A helical minibinder against a zinc-finger protein from Eubacteriales

The starting design was a 93-residue minibinder that laid its second and third helices against a zinc-finger domain-containing protein from Eubacteriales. Every structure and binding effect described here came from prediction, and none from measurement.

Target sequence: MGKTFCRRCLMDEVLGEAEYVHMKEYISAIDDYIKTSEEEYEKRLSICKECDSLINGMCKLCGCFVEIRAAVKTNYCPNKNKYW

Starting binder sequence: GEEDIRRIIDRIRRFIRPVTRDDREGRMAEVHLRLIVRRFRKSRHDEDDEEDVRELLEFFRRFIRNFFKDRRGFNEEEIDEIFEFIERWIRRN

Structure prediction before any mutation:
Amino acid sequence: MGKTFCRRCLMDEVLGEAEYVHMKEYISAIDDYIKTSEEEYEKRLSICKECDSLINGMCKLCGCFVEIRAAVKTNYCPNKNKYW
Amino acid sequence: GEEDIRRIIDRIRRFIRPVTRDDREGRMAEVHLRLIVRRFRKSRHDEDDEEDVRELLEFFRRFIRNFFKDRRGFNEEEIDEIFEFIERWIRRN
Repeated sequence: MGKTFCRRCLMDEVLGEAEYVHMKEYISAIDDYIKTSEEEYEKRLSICKECDSLINGMCKLCGCFVEIRAAVKTNYCPNKNKYW
Repeated sequence: GEEDIRRIIDRIRRFIRPVTRDDREGRMAEVHLRLIVRRFRKSRHDEDDEEDVRELLEFFRRFIRNFFKDRRGFNEEEIDEIFEFIERWIRRN
């Protein structure tokens, strides 16, 4: 069998239910002062969802779930082109 | 083997614990590590176990370095030394 991966998946498609709940709780607990606005967050995720670096909900350039990294407003896209 | 991977995860958890802000963040980091292991094992080939372990460690290193790089007390050179030590430790066994 070759490798199994999903290029357009986010956390809810790759994590078990308990793990997903933990990740959602983490994002929910991010200080509102630091947290990305809903509009910008959705913009960032739409860009990541179309990016060739997305594998199993994580960016292969930084190893982080894009839903976690994008949730902090001072974070930026790890690609040198800075897509966000 | 599988016991070695569990030991690697435990070693990494102990290393990042001082720079982790609370239990919630520790659990989030563990989810990253365990998912990487699960997906890596599904794609694993038995033909080159040493190269597979190195690739796994590189994914771990990338996540740890990028997520914690701006934390007080986090030292990138120390991370490199620890990952090189873990890689050699696994290859010894």

Helix 2 of the binder made most of the contacts. Its Arg24, Glu25 and Met28 gathered around target Tyr26, while its Val31 and Leu35 covered a largely nonpolar surface that included target Leu15, Met23, Met58 and Phe65. Binder His32 hydrogen-bonded to the backbone of target Phe65, and binder Arg38 formed a salt bridge with target Glu19. From helix 3, Arg62 and Phe63 reached the target loop running from Lys60 to Cys64. Each mutant was made from the best design so far and compared with it.

The mutation of binder Arg38 to Met was predicted to be harmful. Methionine is long and flexible like arginine but has no charge, and the salt bridge to target Glu19 gave way to a glancing contact with target Val14. Binder Arg39 gained a hydrogen bond to the backbone of target Thr4, which apparently did not make up for the lost ion pair.

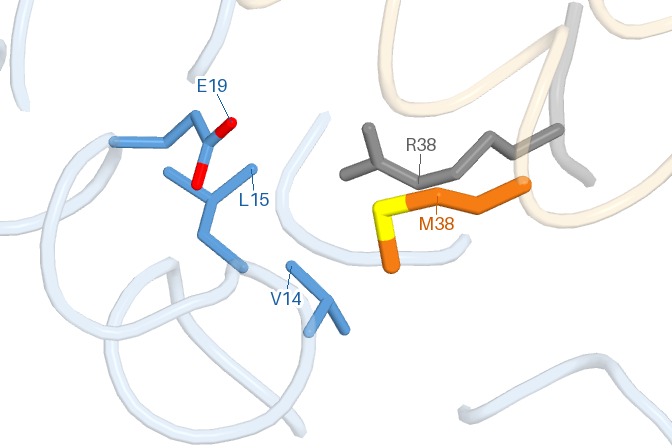
Binder Arg38 to Met near target Val14, Leu15 and Glu19, with the old side chain in gray, the new one in orange and the target's residues in blue. In every panel, a dashed line is a polar contact in that particular model; some don't hold up in repeat predictions, and the text doesn't count them.

A mutant combining binder Arg24 to Val, His32 to Ile and Asn66 to Ile was strongly disfavored by the calculation. It could not be placed reliably on the target. Arg24 had lain against target Tyr26 and Ala29, His32 had met target Cys64 and Phe65, and Asn66 had only grazed target Leu61 and Cys62. An isoleucine side chain cannot supply the hydrogen bond that histidine made, a plausible cause, but the three mutations were not separated.

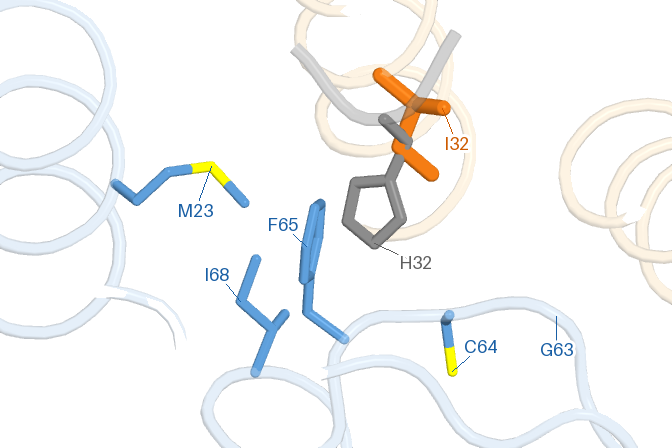
Binder His32 to Ile, with target Met23, Gly63, Cys64, Phe65 and Ile68.

Changing binder Phe63 to Val was predicted to be very harmful. The phenyl ring had rested on target Gly63 and Cys64, and without it no dependable arrangement of the complex emerged. Glycine leaves the backbone exposed, offering a surface that a flat ring can cover and a short, branched valine probably could not reach.

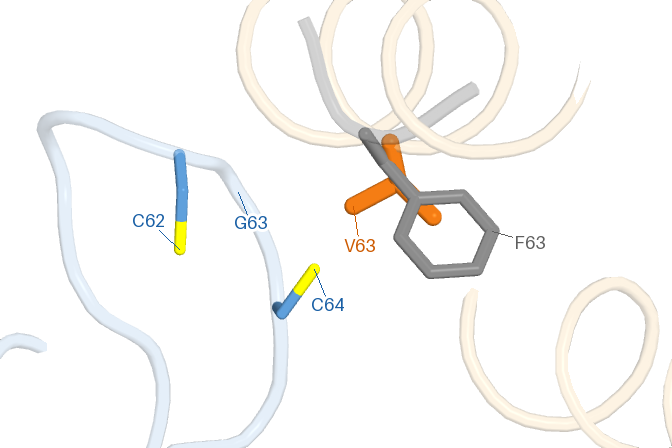
Binder Phe63 to Val beside target Cys62, Gly63 and Cys64.

The calculation disfavored binder Met28 to Ala. Methionine had spanned target Met23, Tyr26 and Ile68, whereas alanine kept the first two and fell short of Ile68. Among smaller adjustments, binder Val31 gained target Phe65 and binder Phe63 lost target Cys64. The result suggested that this hydrophobic patch needed a larger side chain to fill it.

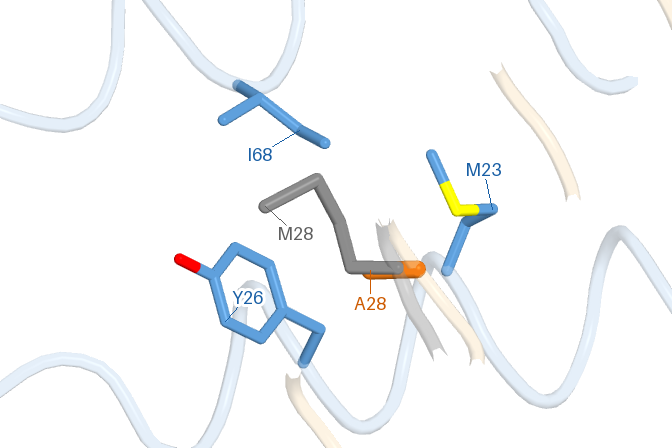
Binder Met28 to Ala among target Met23, Tyr26 and Ile68.

Binder Arg24 to Glu, together with His45 to Leu, was predicted to be harmful. Arginine had stretched along target Tyr26 and Ala29, but the shorter, oppositely charged glutamate scarcely reached Tyr26. Position 45 had no lasting contact with the target in either form. The contacts therefore pointed to position 24, although an effect of the leucine on the binder itself could not be excluded.

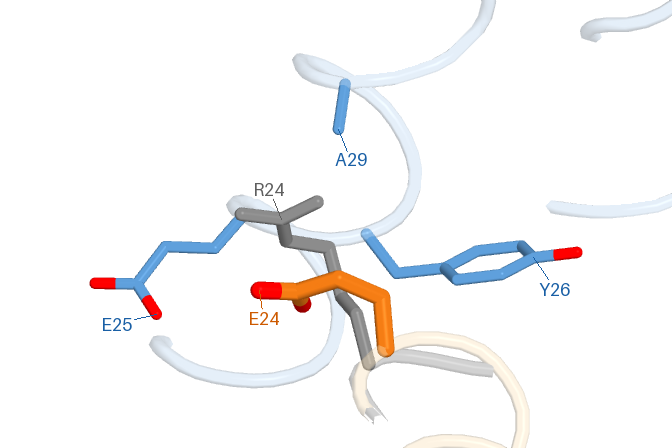
Binder Arg24 to Glu near target Glu25, Tyr26 and Ala29.

Replacing binder Arg38 with Tyr was disfavored by the calculation. The salt bridge to target Glu19 disappeared, and the ring found no stable partner. As with methionine, a neutral side chain had removed a positive charge from beside an acidic residue, the likeliest reason for both results. Arg38 stayed for the time being.

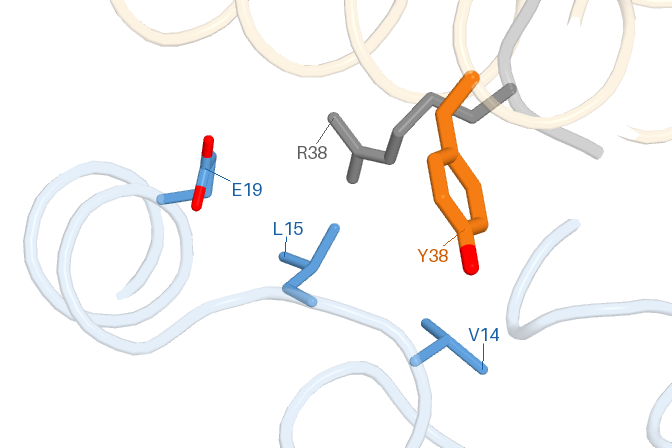
Binder Arg38 to Tyr, with target Val14, Leu15 and Glu19.

The pairing of binder Val31 to Ala and Ile36 to Tyr was predicted to be harmless, with no clear benefit. Valine had touched target Leu15, Glu19 and Met23, while alanine, in a repositioned binder, met target Tyr26. Ile36 had made no consistent contact, but tyrosine reached target Met58 and Phe65 and hydrogen-bonded to the backbone of target Gly63. Binder Arg24 moved from target Tyr26 and Ala29 to Ile34. Gains and losses seemed to cancel, and neither mutation was kept.

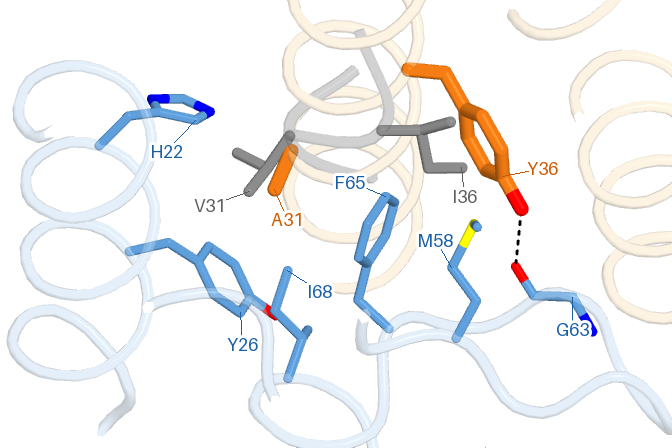
Binder Val31 to Ala and Ile36 to Tyr, with the old binder overlaid on the new pose, near target His22, Tyr26, Met58, Gly63, Phe65 and Ile68.

Binder Leu35 to Ile was favored by the calculation. Both isomers lay against target Leu15, Met58 and Phe65, so the contacts alone did not explain the gain. Isoleucine branches closer to the backbone and may have fitted this nonpolar surface more snugly. The mutant became the best design so far, and Ile35 was carried forward.

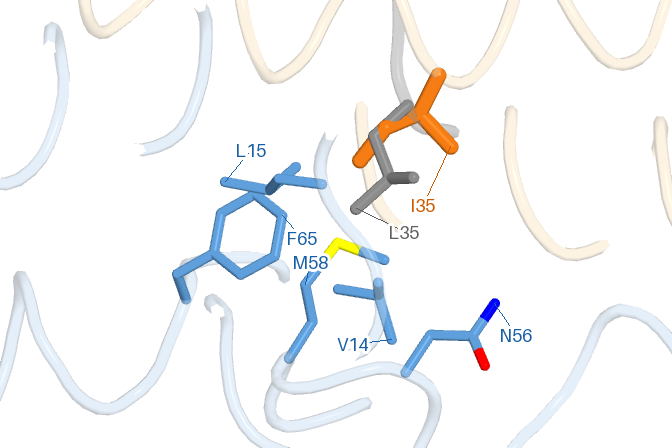
Binder Leu35 to Ile among target Val14, Leu15, Asn56, Met58 and Phe65.

On that background, binder Ile36 to Tyr alone was predicted to be harmful. Where isoleucine had been out of steady contact, tyrosine again met target Met58 and Phe65 and bonded to the Gly63 backbone. The binder settled differently, however. Its His32 gained target Ile68 and its Ile35 gained target Met11, but its Arg24 and Glu25 both left target Tyr26. Good local contacts appeared to have been bought at a cost farther along the helix.

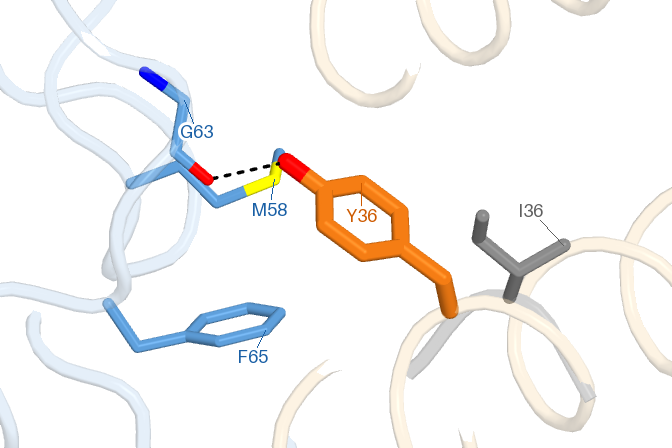
Binder Ile36 to Tyr, with the old binder overlaid on the new pose, beside target Met58, Gly63 and Phe65.

The calculation also disfavored binder Arg62 to Ile. Arginine had hydrogen-bonded to the backbone of target Lys60 and leaned on target Cys62, whereas isoleucine only lay against Cys62 and Gly63. The binder moved, and its Glu25 and Arg27 lost target Tyr26 and His22, respectively. A long side chain with a polar tip probably suited this stretch of exposed backbone better than a compact hydrocarbon.

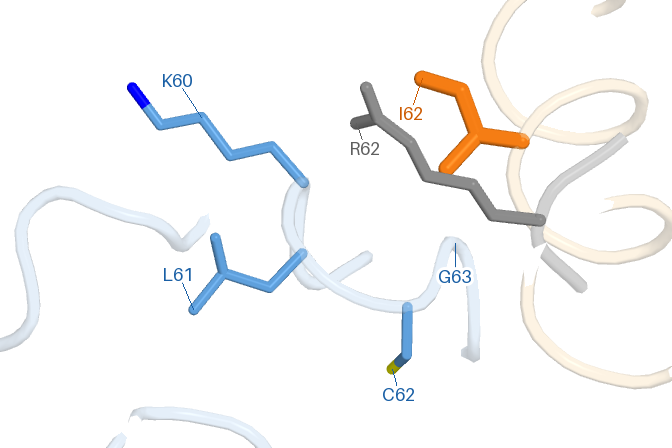
Binder Arg62 to Ile along target Lys60, Leu61, Cys62 and Gly63.

A mutant carrying binder Arg38 to Glu, Lys42 to Arg and Phe83 to Trp was predicted to be very harmful. Glu38 still touched target Glu19, but the salt bridge passed to position 42, previously without a steady partner. Position 83, in helix 4, stayed off the interface. The binder changed position, and its Asp52 and Leu56 lost target Phe5. The larger tryptophan might have disturbed the binder's own packing, but its role was not isolated.

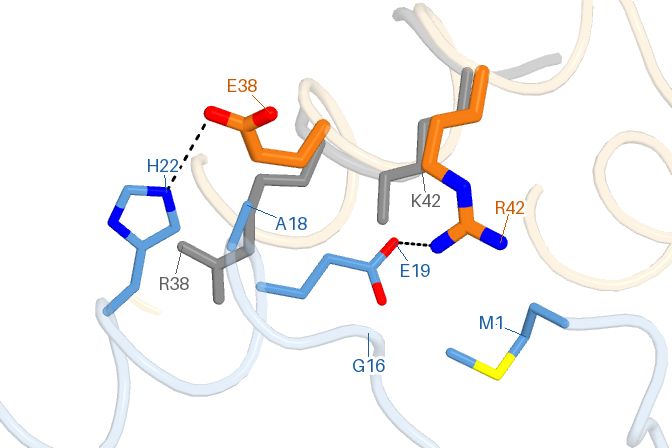
Binder Arg38 to Glu and Lys42 to Arg, with the old binder overlaid on the new pose, near target Gly16, Ala18, Glu19 and His22.

The combination of binder Met28 to Tyr, Ile36 to Tyr and Glu55 to Met was predicted to be helpful. Tyr28 gave up methionine's contact with target Met23, kept Tyr26 and Ile68, and extended to Cys64, Arg69 and Val72. Tyr36 made its familiar contacts with target Met58, Phe65 and the Gly63 backbone. Met55 settled against target Phe5, which glutamate had only brushed, giving that ring a nonpolar neighbor.

The binder again moved, with its Arg24 now on target Ile34 and its Arg27 on target Tyr26. Since Tyr36 had been disfavored alone, the benefit presumably depended on one or both companions, perhaps because Tyr28 supported the new orientation. All three mutations entered the best design so far.

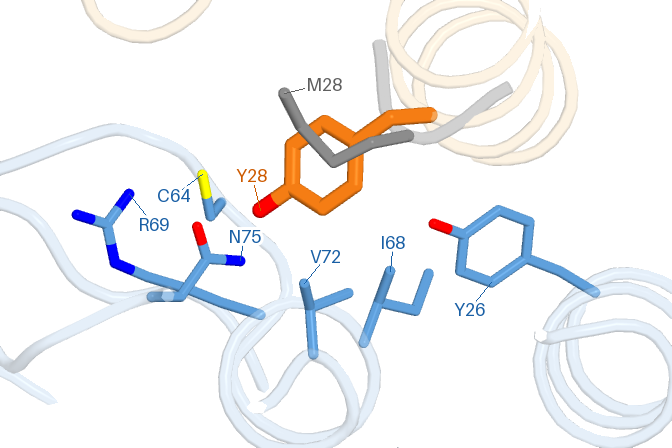
Binder Met28 to Tyr, with the old binder overlaid on the new pose, among target Tyr26, Cys64, Ile68, Arg69, Val72 and Asn75.

Binder Arg34 to Asn, Ile35 to Val and Phe59 to Ile were jointly disfavored by the calculation. Asn34 lost arginine's contact with target His22 and just grazed target Glu19. Val35 kept target Phe65 but lost Met11 and Glu19. Ile59 kept target Lys60 but lost Ile55 and Met58. Each replacement was smaller than the original, and the binder shifted, so a general loss of packing seemed likely, with no single mutation identifiable as the cause.

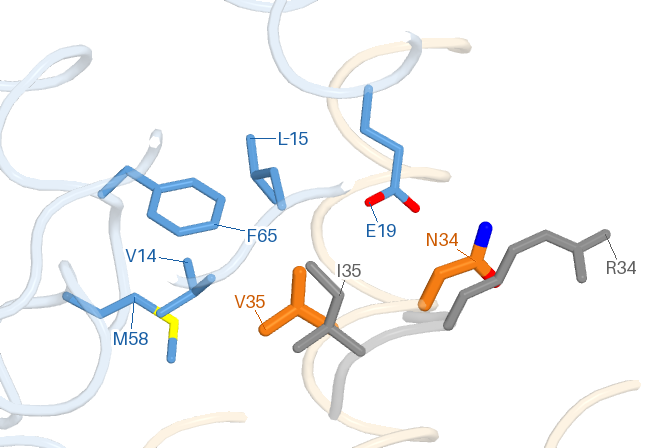
Binder Ile35 to Val and Arg34 to Asn, with the old binder overlaid on the new pose, near target Val14, Leu15, Glu19, Met58 and Phe65.

On its own, binder Phe59 to Met was strongly disfavored. Methionine touched the same target residues as phenylalanine, namely Ile55, Met58 and Lys60, yet the binder sat differently. Its Arg24 returned from target Ile34 to Tyr26 and Ala29, and its Tyr28 lost target Cys64. The broad, rigid ring may have fixed the angle between the proteins in a way that a flexible chain could not.

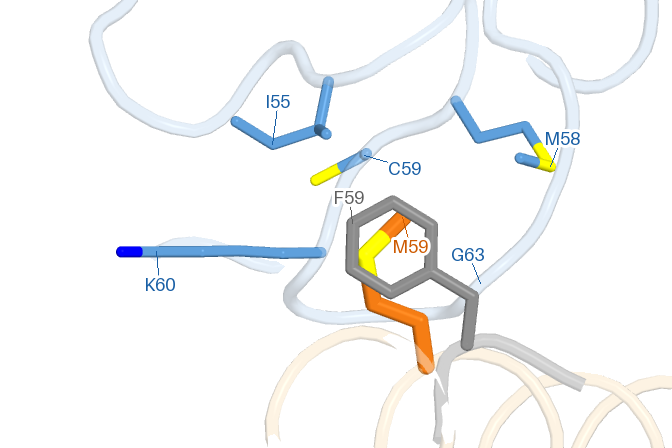
Binder Phe59 to Met among target Ile55, Met58, Cys59, Lys60 and Gly63.

The calculation strongly disfavored a mutant with binder His32 to Met, Phe59 to Ile and Phe63 to Asn. Met32 retained contact with target Phe65 but lost the backbone hydrogen bond, along with target Cys64 and Ile68. Ile59 kept phenylalanine's neighbors. Asn63 hydrogen-bonded to the backbone of target Gly63 but gave up target Cys64 and a main-chain bond to Cys62, and the binder was displaced. The shares could not be assigned, though the result agreed with the single mutants that had removed either phenyl ring.

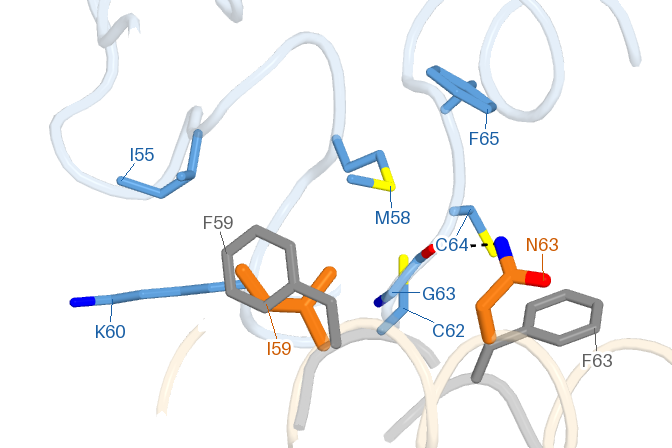
Binder Phe59 to Ile and Phe63 to Asn, with target Ile55, Met58, Lys60, Cys62, Gly63, Cys64 and Phe65.

Binder Arg38 to Glu with Lys42 to Arg was favored by the calculation. In the current orientation, Arg38 had lain against target Ala18 and Glu19 and hydrogen-bonded to His22, without a salt bridge. Glu38 kept the first two contacts, while Arg42, replacing an unengaged lysine, paired with Glu19 and bonded to the backbone of target Val14. The positive charge was perhaps better placed one helical turn along. Both mutations were kept. The earlier, much poorer mutant containing this pair had carried Trp83 and lacked Tyr28, Tyr36 and Met55, so either difference could have mattered.

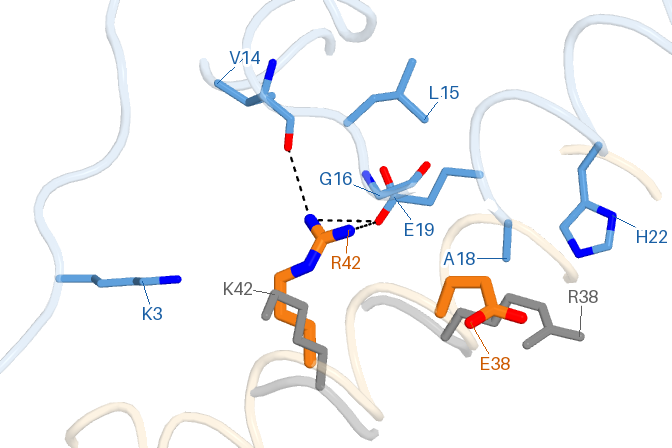
Binder Arg38 to Glu and Lys42 to Arg near target Val14, Leu15, Gly16, Ala18, Glu19 and His22.

Binder Arg34 to Leu with Lys69 to Ser was predicted to be harmless, leaving the design about where it stood. Leucine rested on target His22 as arginine had, suggesting that this contact needed little from the charge. Position 69, in a loop, had no regular target partner before or after. Neither mutation was adopted.

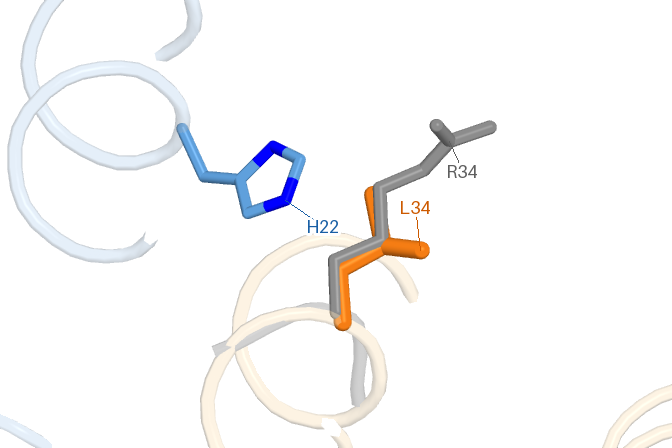
Binder Arg34 to Leu beside target His22.

The best design overall carried Met28 to Tyr, Leu35 to Ile, Ile36 to Tyr, Arg38 to Glu, Lys42 to Arg and Glu55 to Met. The calculation favored it greatly over the starting design and modelled its interface with confidence.

Final binder sequence: GEEDIRRIIDRIRRFIRPVTRDDREGRYAEVHLRIYVERFRRSRHDEDDEEDVRMLLEFFRRFIRNFFKDRRGFNEEEIDEIFEFIERWIRRN

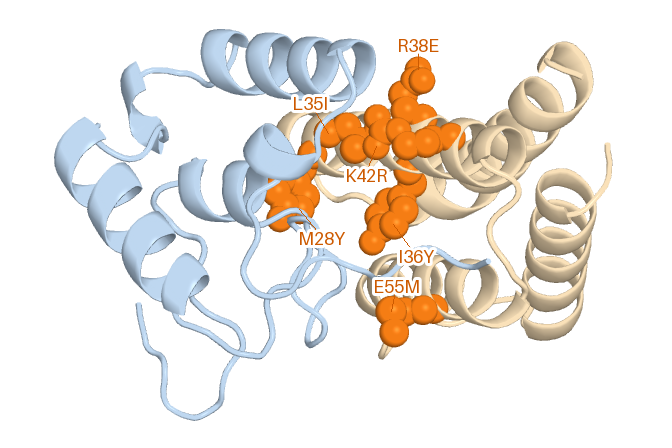
The final complex, with the target in pale blue, the binder in pale orange and the side chains that differ from the start as orange spheres.

For this target, the predictions favored a broad hydrophobic and aromatic face on binder helix 2. That meant a large side chain at position 28 against target Tyr26 and Ile68, His32 bonding to the target Phe65 backbone, and Ile35 over target Met11, Met23 and Phe65. Tyr36 belonged there only in context, having been favored alongside Tyr28 and Met55. On helix 3, the predictions favored phenylalanine at 59 and 63 and arginine at 62, covering the target loop from Ile55 to Cys64. They also favored a positive charge facing target Glu19, finally supplied by binder Arg39 and Arg42. The changes to avoid were removing either phenyl ring, shrinking position 28 or 62, and neutralizing position 38 without adding a charge nearby.